Substitutions in a minibinder against a Flavobacteriales ABC transporter ATPase

An arginine on a target loop sat in the midst of the binding site, its long, positively charged side chain next to a leucine. To one side lay a helical patch of tryptophan, tyrosine and lysines, and to the other a patch of tryptophan, prolines and isoleucines. The target was an ABC transporter ATPase from Flavobacteriales, possibly a single domain of it.

Target sequence: MVIEFDKISSHSPIWVFQSNKILDSLLVTKIEVDIINFLNNWTSHNLEIKSSYKILHGLFLIISVESNFSNPSGCSIDKLINFIKKINQLYDIDFLNRLNISYRDGNMVKLVDIAGFKKLILEGTITSDTIIFNNTLNIKAELNENWEIKASKSWCKKYFYGKQN

Starting binder, 73 residues: MELTEEEKAERKRIYKKLLKKLKKKIKKGANEATFKELDRIMDELDDDEEVLSEWFKALYLHRVVAFAQQAAQ

In silico complex, binder last:
């Protein structure tokens, strides 16, 4: 059962998936239909899962499950991953790529691979203070304070240690 | 600093093995200690896409197991 994202409790688990490319509004609309259909039929041991989603910046797919109502099993999480794989195949995208880095350049959200990230560091375009998106969040409440963080406070910090060497 | 190709290959083998062992620990229980070990490994990793991908798989596993543990309450 899909509910409004704002109605998911703050301690509920969250999964942030990032596309390998920025999606136009038409494609986002098509994907949203498929997501709603999946979430409305998503169950754990034949019990209903109360859940929600957001697509932000044409880039991030965020899934959350209301922990006060039901808790998905490992099998139910596998169903979510299999659904994401089907979306990837259907639309020729990759929401399961974890190596691309998204970052803020002014008001724009941009996407780069690791080689490109390192090049932008060398050019001075990206610094340790550049805001990146930490997609490793565990609970919904973290979206407000821990999603957009300085690159130096994320797993990307390793690329600034090498700057000194 | 530049490592030889042999040094890169040896470090790749070492960290793939460490991540494999850590995944086994995580399957038995995800906690603060396993997360800290995972974070420390990231600081030490070379920029090899295969090993980085394995690290993210271990992080994902950690989150899945941690979630399942909380759901057991």
């Amino acid at each position: 059962m899909v509910i409004e994202f704002d109605k998911i409790s703050s301690h509920s688990p969250i999964w942030v998936f990032q596309s390998n490319k920025i999606l136009d509004s038409l494609l986002v609309t098509k994907i949203e239909v498929d997501i709603i259909n999946f979430l409305n039929n998503w169950t754990s041991h034949n019990l209903e899962i109360k859940s929600s989603y957001k697509i932000l910046h044409g880039l991030f797919l965020i899934i959350s499950v209301e922990s006060n109502f039901s808790n998905p099993s490992g099998c139910s999480i596998d169903k979510l991953i299999n659904f994401i794989k089907k979306i990837n195949q259907l639309y020729d995208i990759d929401f399961l790529n974890r190596l691309n880095i998204s970052y803020r350049d002014g008001n724009m959200v941009k996407l780069v691979d690791i080689a490109g990230f390192k090049k932008l560091i060398l050019e001075g375009t990206i610094t340790s203070d550049t805001i990146i998106f930490n997609n490793t969040l565990n609970i919904k409440a973290e979206l407000n304070e821990n999603w957009e963080i300085k690159a130096s406070k994320s797993w990307c910090k390793k690329y600034f240690y090498g700057k000194q060497n | 600093m530049e490592l030889t190709e042999e040094e890169k290959a040896e470090r790749k083998r070492i960290y793939k093995k460490l991540l494999k062992k850590l995944k086994k620990k995580i399957k038995k229980g995800a906690n603060e200690a396993t997360f800290k070990e995972l974070d420390r490994i990231m600081d030490e990793l070379d920029d090899d896409e295969e090993v980085l991908s394995e690290w993210f798989k271990a992080l994902y596993l950690h989150r899945v197991v941690a979630f399942a543990q909380q759901a057991a309450q």

In the starting design, binder helix 2 and the loop after it faced the lysine-rich patch, while helix 3 ran past target L99 and R98 toward target W15 and I77. All structures and binding changes here came from a model's prediction of each variant's interface, and none was measured. Each mutant was made from the running best, initially the starting design, and compared with it.

The first mutant, F67->I in helix 3, was predicted to leave the stability of the complex about the same. The phenylalanine had rested against target P13, W15, N71, P72 and I77, whereas isoleucine reached only W15 and P72. A smaller hydrophobic group apparently sufficed, but F67 stayed.

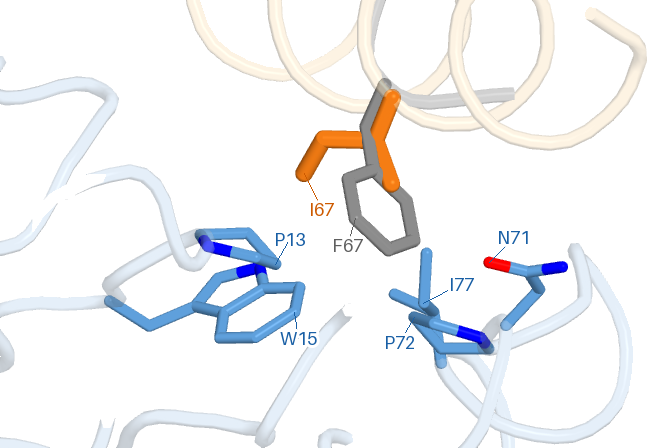
Binder F67->I near target P13, W15, N71, P72 and I77, with the old side chain gray, the new one orange and target residues blue. These views use one predicted model apiece and draw its polar contacts as dashes; the text follows the consensus of the predictions, so the two can differ.

Y60->D, in helix 3, was predicted to stabilize the complex greatly. Tyrosine had lain against target I81 and R98; aspartate gave up I81 and formed a salt bridge with R98. Pairing the arginine's charge probably outweighed the lost packing, although other contacts also changed, with binder R63 meeting target W15 and binder D47 losing its hydrogen bond to target Y159. This mutant became the running best.

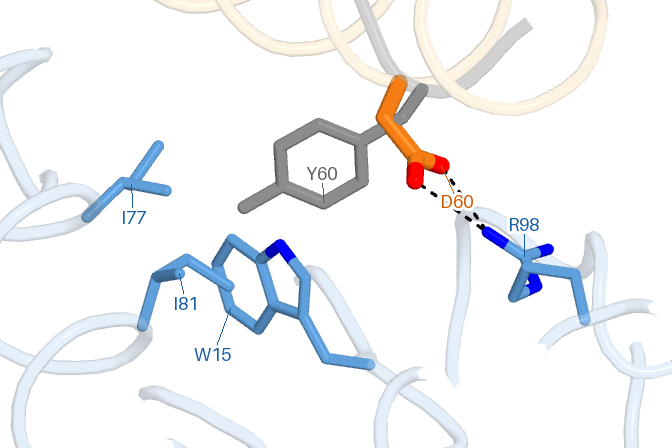
Binder Y60->D with target W15, I77, I81 and R98.

With F67->Y, predicted stability hardly moved. The ring still touched target P13 and P72, left I77, and gained packing and a hydrogen bond with target N71. The exchange seemed to be an even one, and it was not kept.

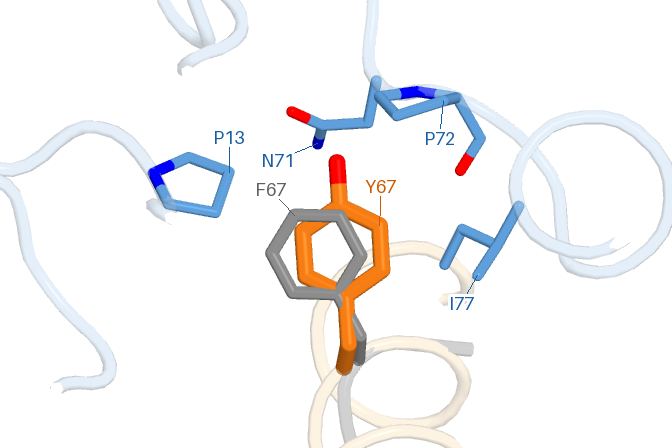
Binder F67->Y beside target P13, N71, P72 and I77.

M42->E in helix 2 and S53->W in helix 3 were together predicted to destabilize the complex severely. M42 had lain against target W155, with a backbone hydrogen bond to target K158, while S53 only grazed target L99. The mutant could not be placed reliably, so its contacts were unknown. Either a charge against the tryptophan or a bulky ring in place of serine could have been responsible.

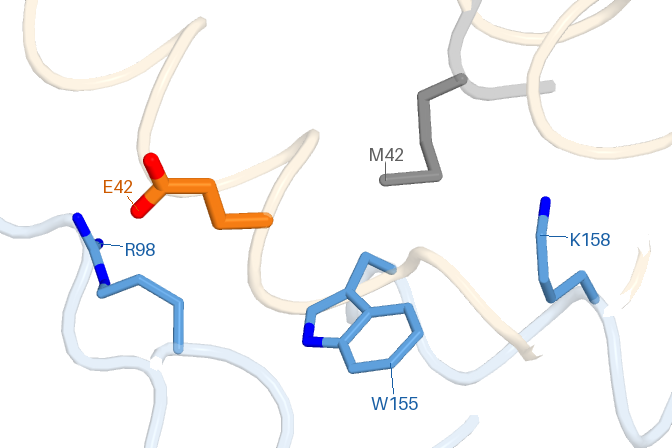
Binder M42->E, overlaid on the earlier design's pose, with target R98, W155 and K158.

D47->M, in the loop between helices 2 and 3, was predicted to destabilize the complex strongly. The aspartate had made a salt bridge with target K118 and leaned on target Y159. No dependable binding arrangement emerged for the mutant, but methionine cannot pair with a lysine's charge, which may explain the loss.

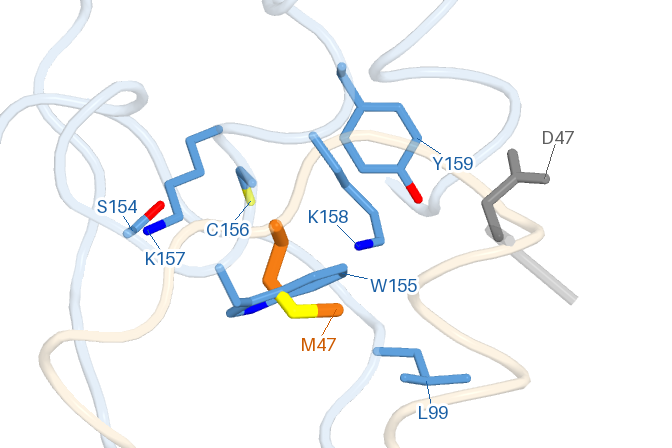
Binder D47->M, overlaid on the earlier design's pose, with target L99, W155, K158 and Y159.

For E49->I with D60->Y, both in helix 3, the prediction was a large destabilization. E49 had contacted target L99 and I114, and D60 had paired with target R98; where the mutant sat was uncertain. Undoing the favorable aspartate plausibly contributed, though the effect of I49 could not be separated.

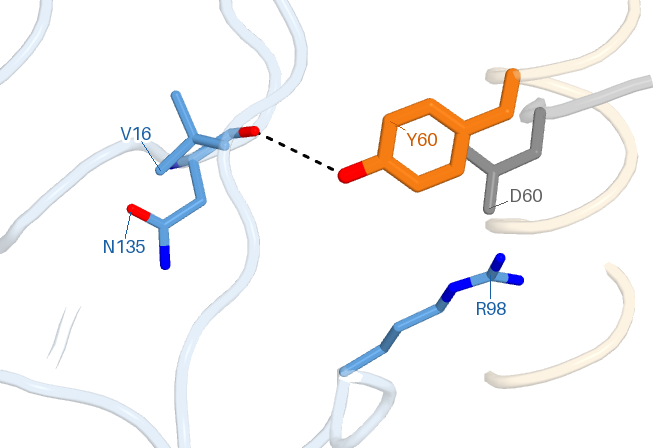
Binder D60->Y with target V16, R98 and N135.

R63->E, in helix 3, was predicted to destabilize the complex sharply. The arginine had hydrogen-bonded to the backbone of target I14, L137 and N138 and to the N138 side chain, and had rested on target W15. The mutant gave no trustworthy placement. Backbone carbonyls need hydrogen-bond donors, so a carboxylate was probably a poor partner for them.

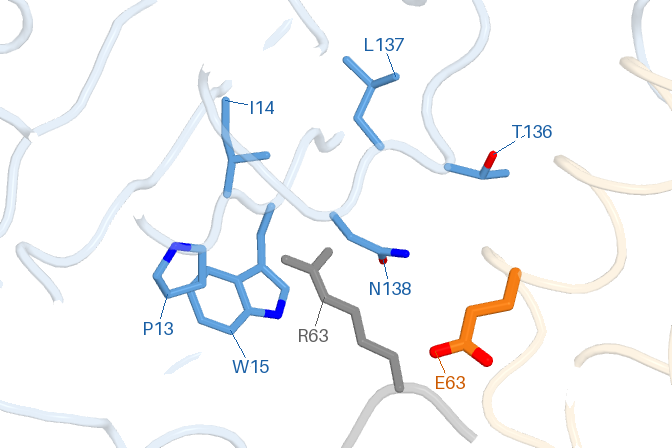
Binder R63->E, overlaid on the earlier design's pose, with target I14, W15, L137 and N138.

Combining D43->I in helix 2 with F56->Y in helix 3 destabilized the modelled complex heavily. I43 still touched target K157, but the salt bridge was gone. F56 had nestled among target R98, L99 and W155, whereas tyrosine kept only R98. The binder shifted, and its L52 left target W155. The lost charge, a hydroxyl in a hydrophobic spot, or both might have been at fault.

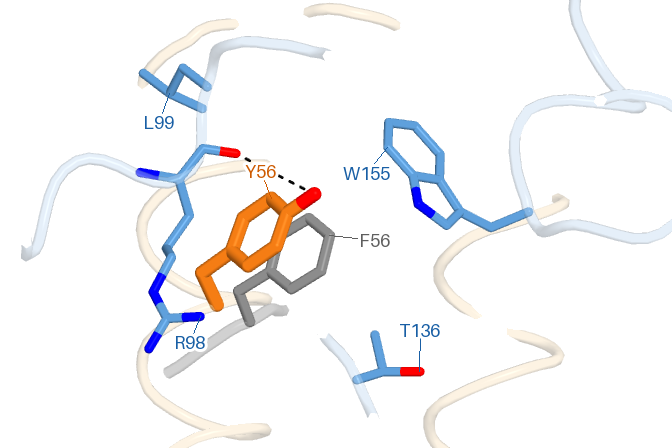
Binder F56->Y with target R98, L99, T136 and W155.

The pair D47->I and F56->I was predicted to destabilize the complex greatly. It removed both the acid that paired with target K118 and the ring that lay among target R98, L99 and W155, and the new contacts could not be read with confidence. Given the D47->M result, losing the aspartate might have been enough, so isoleucine at 56 could not be judged.

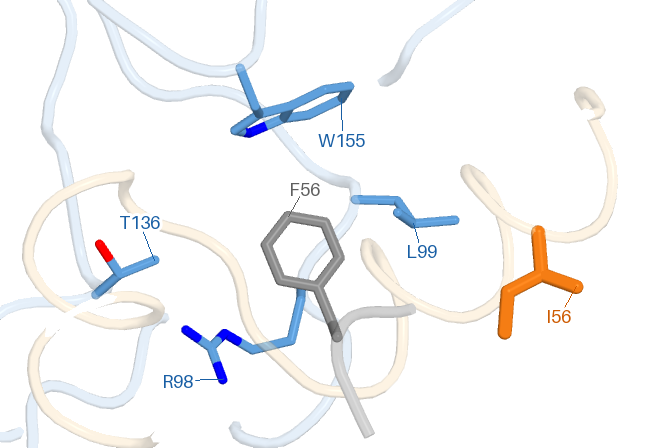
Binder F56->I, overlaid on the earlier design's pose, with target R98, L99, T136 and W155.

On its own, F56->E brought a large predicted destabilization. Glutamate formed a salt bridge with target R98 but lost target L99 and W155. The binder moved, its L52 came off W155, and its D60 no longer paired with R98. The new acid seemed merely to take over an existing charge pair, at the cost of hydrophobic packing.

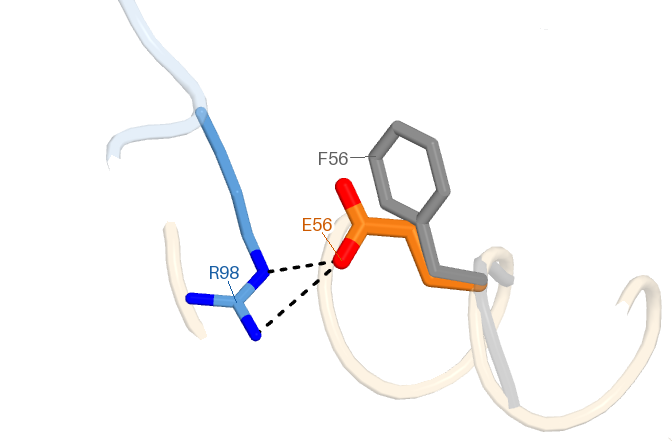
Binder F56->E with target R98, the old binder overlaid on the new pose.

V64->N, in helix 3, was predicted to stabilize the complex. Valine had only brushed target G74 and I77, while asparagine settled against I77 and hydrogen-bonded to target W15. An amide of similar size probably helped by offering the tryptophan a polar partner. Elsewhere, binder F56 gained target T136 and binder R63 lost its packing against W15. N64 joined D60 in the running best.

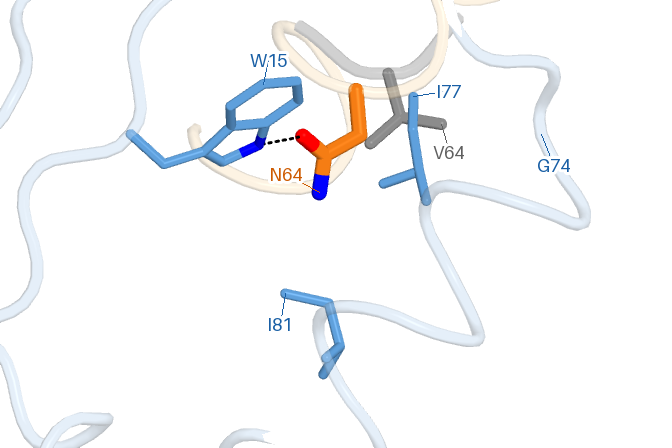
Binder V64->N among target W15, G74, I77 and I81.

Together, E49->T and N64->I were predicted to destabilize the complex strongly. Threonine kept target L99 but fell short of target I114, and isoleucine kept target I77 but could not hydrogen-bond to target W15. The result fitted a preference for asparagine at 64, although the shorter side chain at 49 may have shared the blame.

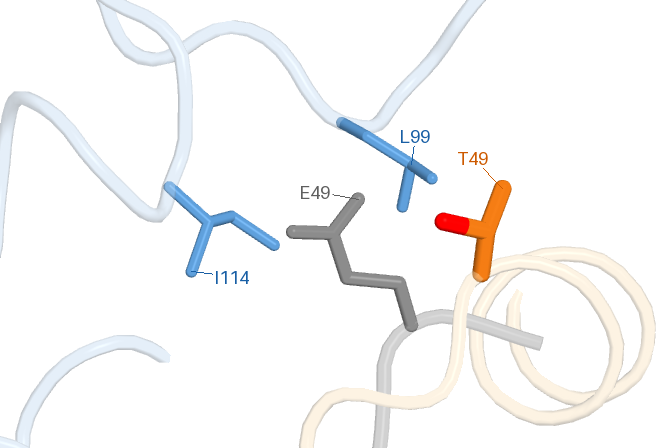
Binder E49->T with target L99 and I114.

The loop substitution D46->G, paired with R63->K, made little difference to predicted stability. D46 had scarcely met target K158, and glycine made a backbone hydrogen bond to it. K63 preserved the bonds to the backbone of target I14 and L137, lost that to target N138, and lay against target W15. Lysine appeared to cover much of the arginine's role, but neither substitution was carried forward.

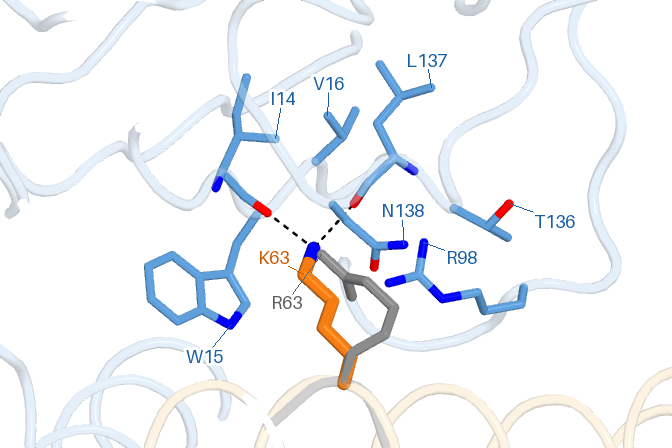
Binder R63->K with target I14, W15, R98, L137 and N138.

D47->S, with A68->E in helix 3, was predicted to destabilize the complex. Serine stayed against target Y159 but replaced the salt bridge to target K118 with a hydrogen bond. A68 had made only glancing contact around target G74, whereas glutamate bonded to that residue's backbone. Binder N64 also lost its bond to target W15. That loss or the missing charge pair may have outweighed the new contact.

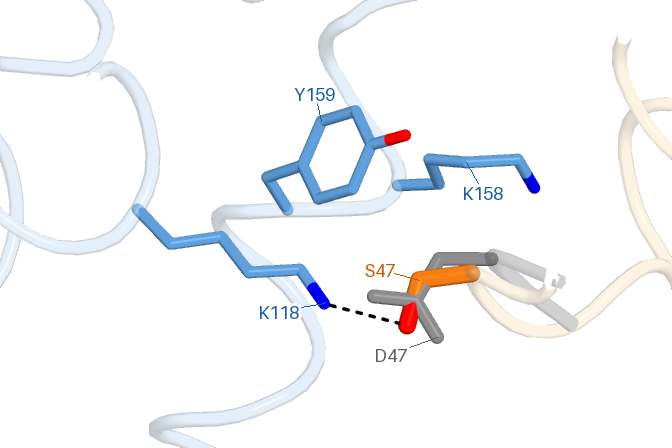
Binder D47->S beside target K118, K158 and Y159.

The mutant carrying E49->D and F56->Q was predicted to destabilize the complex severely. The shorter acid lost target I114 and hardly reached target L99. Glutamine hydrogen-bonded to the backbone of target R98 but gave up target L99, T136 and W155. As with F56->E, a polar contact seemed a poor trade for the ring's packing, though D49 could also have contributed.

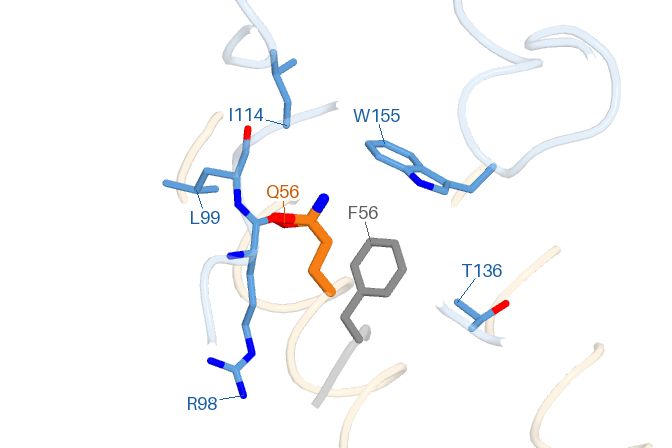
Binder F56->Q with target R98, L99, I114, T136 and W155.

R63->K alone left the modelled complex about as stable as before. Lysine again bonded to the backbone of target I14 and L137, and exchanged the bond to target N138 for packing against target W15. Set beside R63->E, this suggested that a positively charged donor mattered more than arginine's exact shape. R63 remained.

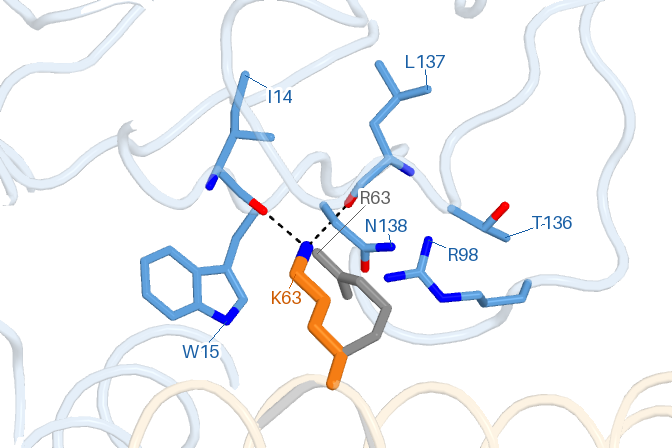
Binder R63->K near target I14, W15, T136, L137 and N138.

L59->S and F67->I, both in helix 3, were jointly predicted to stabilize the complex. Leucine had packed against target T136; serine largely withdrew, and binder R63 now lay against T136 and bonded to its backbone, releasing that of target I14. I67 contacted target P13, W15, P72 and I77, where the ring had most recently touched P13, W15 and N138. Serine may have made room for the arginine, or isoleucine may have fitted better now that D60 and N64 were present. Neither was tested alone in this background, and both entered the running best.

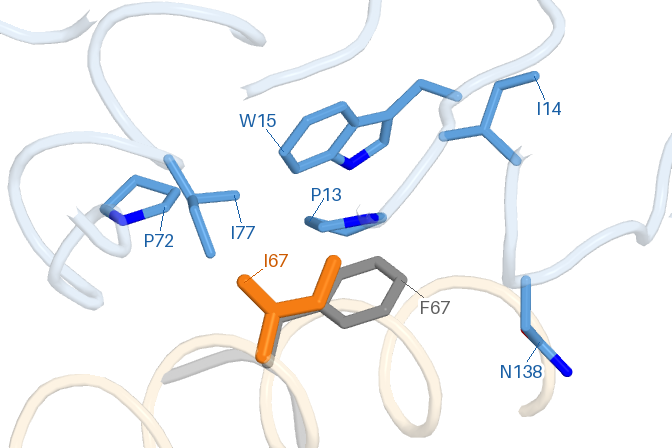
Binder F67->I among target P13, W15, P72, I77 and N138.

E49->Y was predicted neither to stabilize nor to destabilize the complex appreciably. Tyrosine kept the glutamate's contact with target I114 and added a hydrogen bond to the backbone of target A115. A negative charge therefore seemed dispensable here, but E49 was retained.

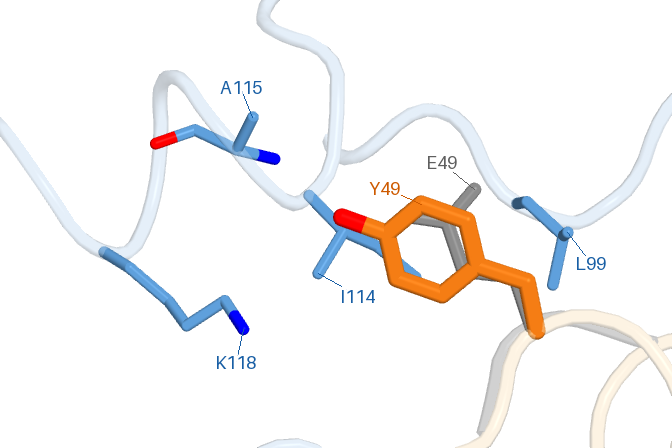
Binder E49->Y with target L99, I114, A115 and K118.

After K36->E, in helix 2, predicted stability was essentially unchanged. Neither side chain made a persistent contact with the target, which probably explained why the charge reversal was tolerated. It was not adopted.

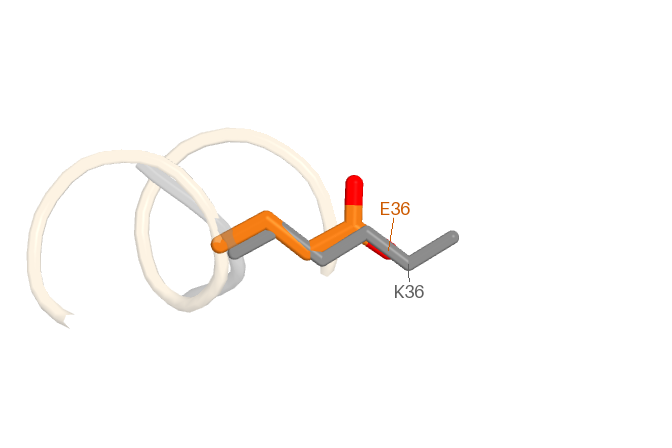
Binder K36->E, with no target residue near enough to draw.

The best design overall carried L59->S, Y60->D, V64->N and F67->I. It was predicted to form a far more stable complex than the starting design, and its interface was modelled with confidence.

Final binder: MELTEEEKAERKRIYKKLLKKLKKKIKKGANEATFKELDRIMDELDDDEEVLSEWFKASDLHRNVAIAQQAAQ

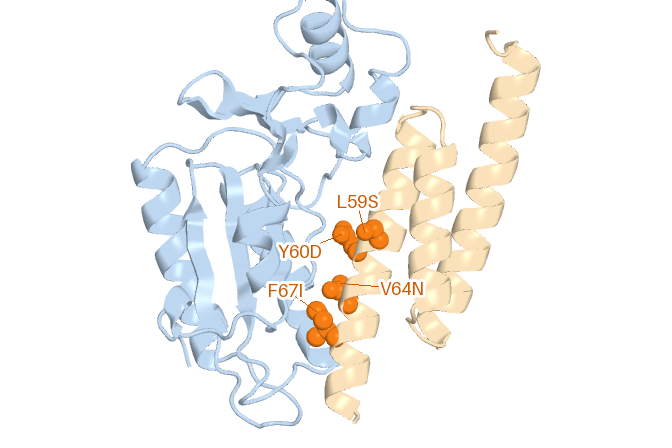
The whole final complex, with the target pale blue, the binder pale orange and side chains that differ from the start as orange spheres.

At the center of this site, the predictions favored a binder with phenylalanine at 56, against target R98, L99, T136 and W155, and aspartate at 60, paired with R98. Further along helix 3 they favored arginine or lysine at 63 to donate hydrogen bonds to the target backbone around L137, asparagine at 64 for target W15, and a hydrophobic side chain at 67, where isoleucine did best in company with serine at 59. On the other flank, they favored aspartate at 47 for target K118. The best design also kept M42 and L52 against target W155 and D43 paired with target K157, though none of these was varied alone. Position 49 accepted glutamate or tyrosine, both long enough to reach target I114.

The predictions disfavored an acid at 56 or 63, and every mutant that gave up F56 or D47 fared worse. So did those with a shorter side chain at 49 or with isoleucine at 64, although these always came with a second substitution. New polar contacts were not enough when they came at the expense of the central packing or an established salt bridge.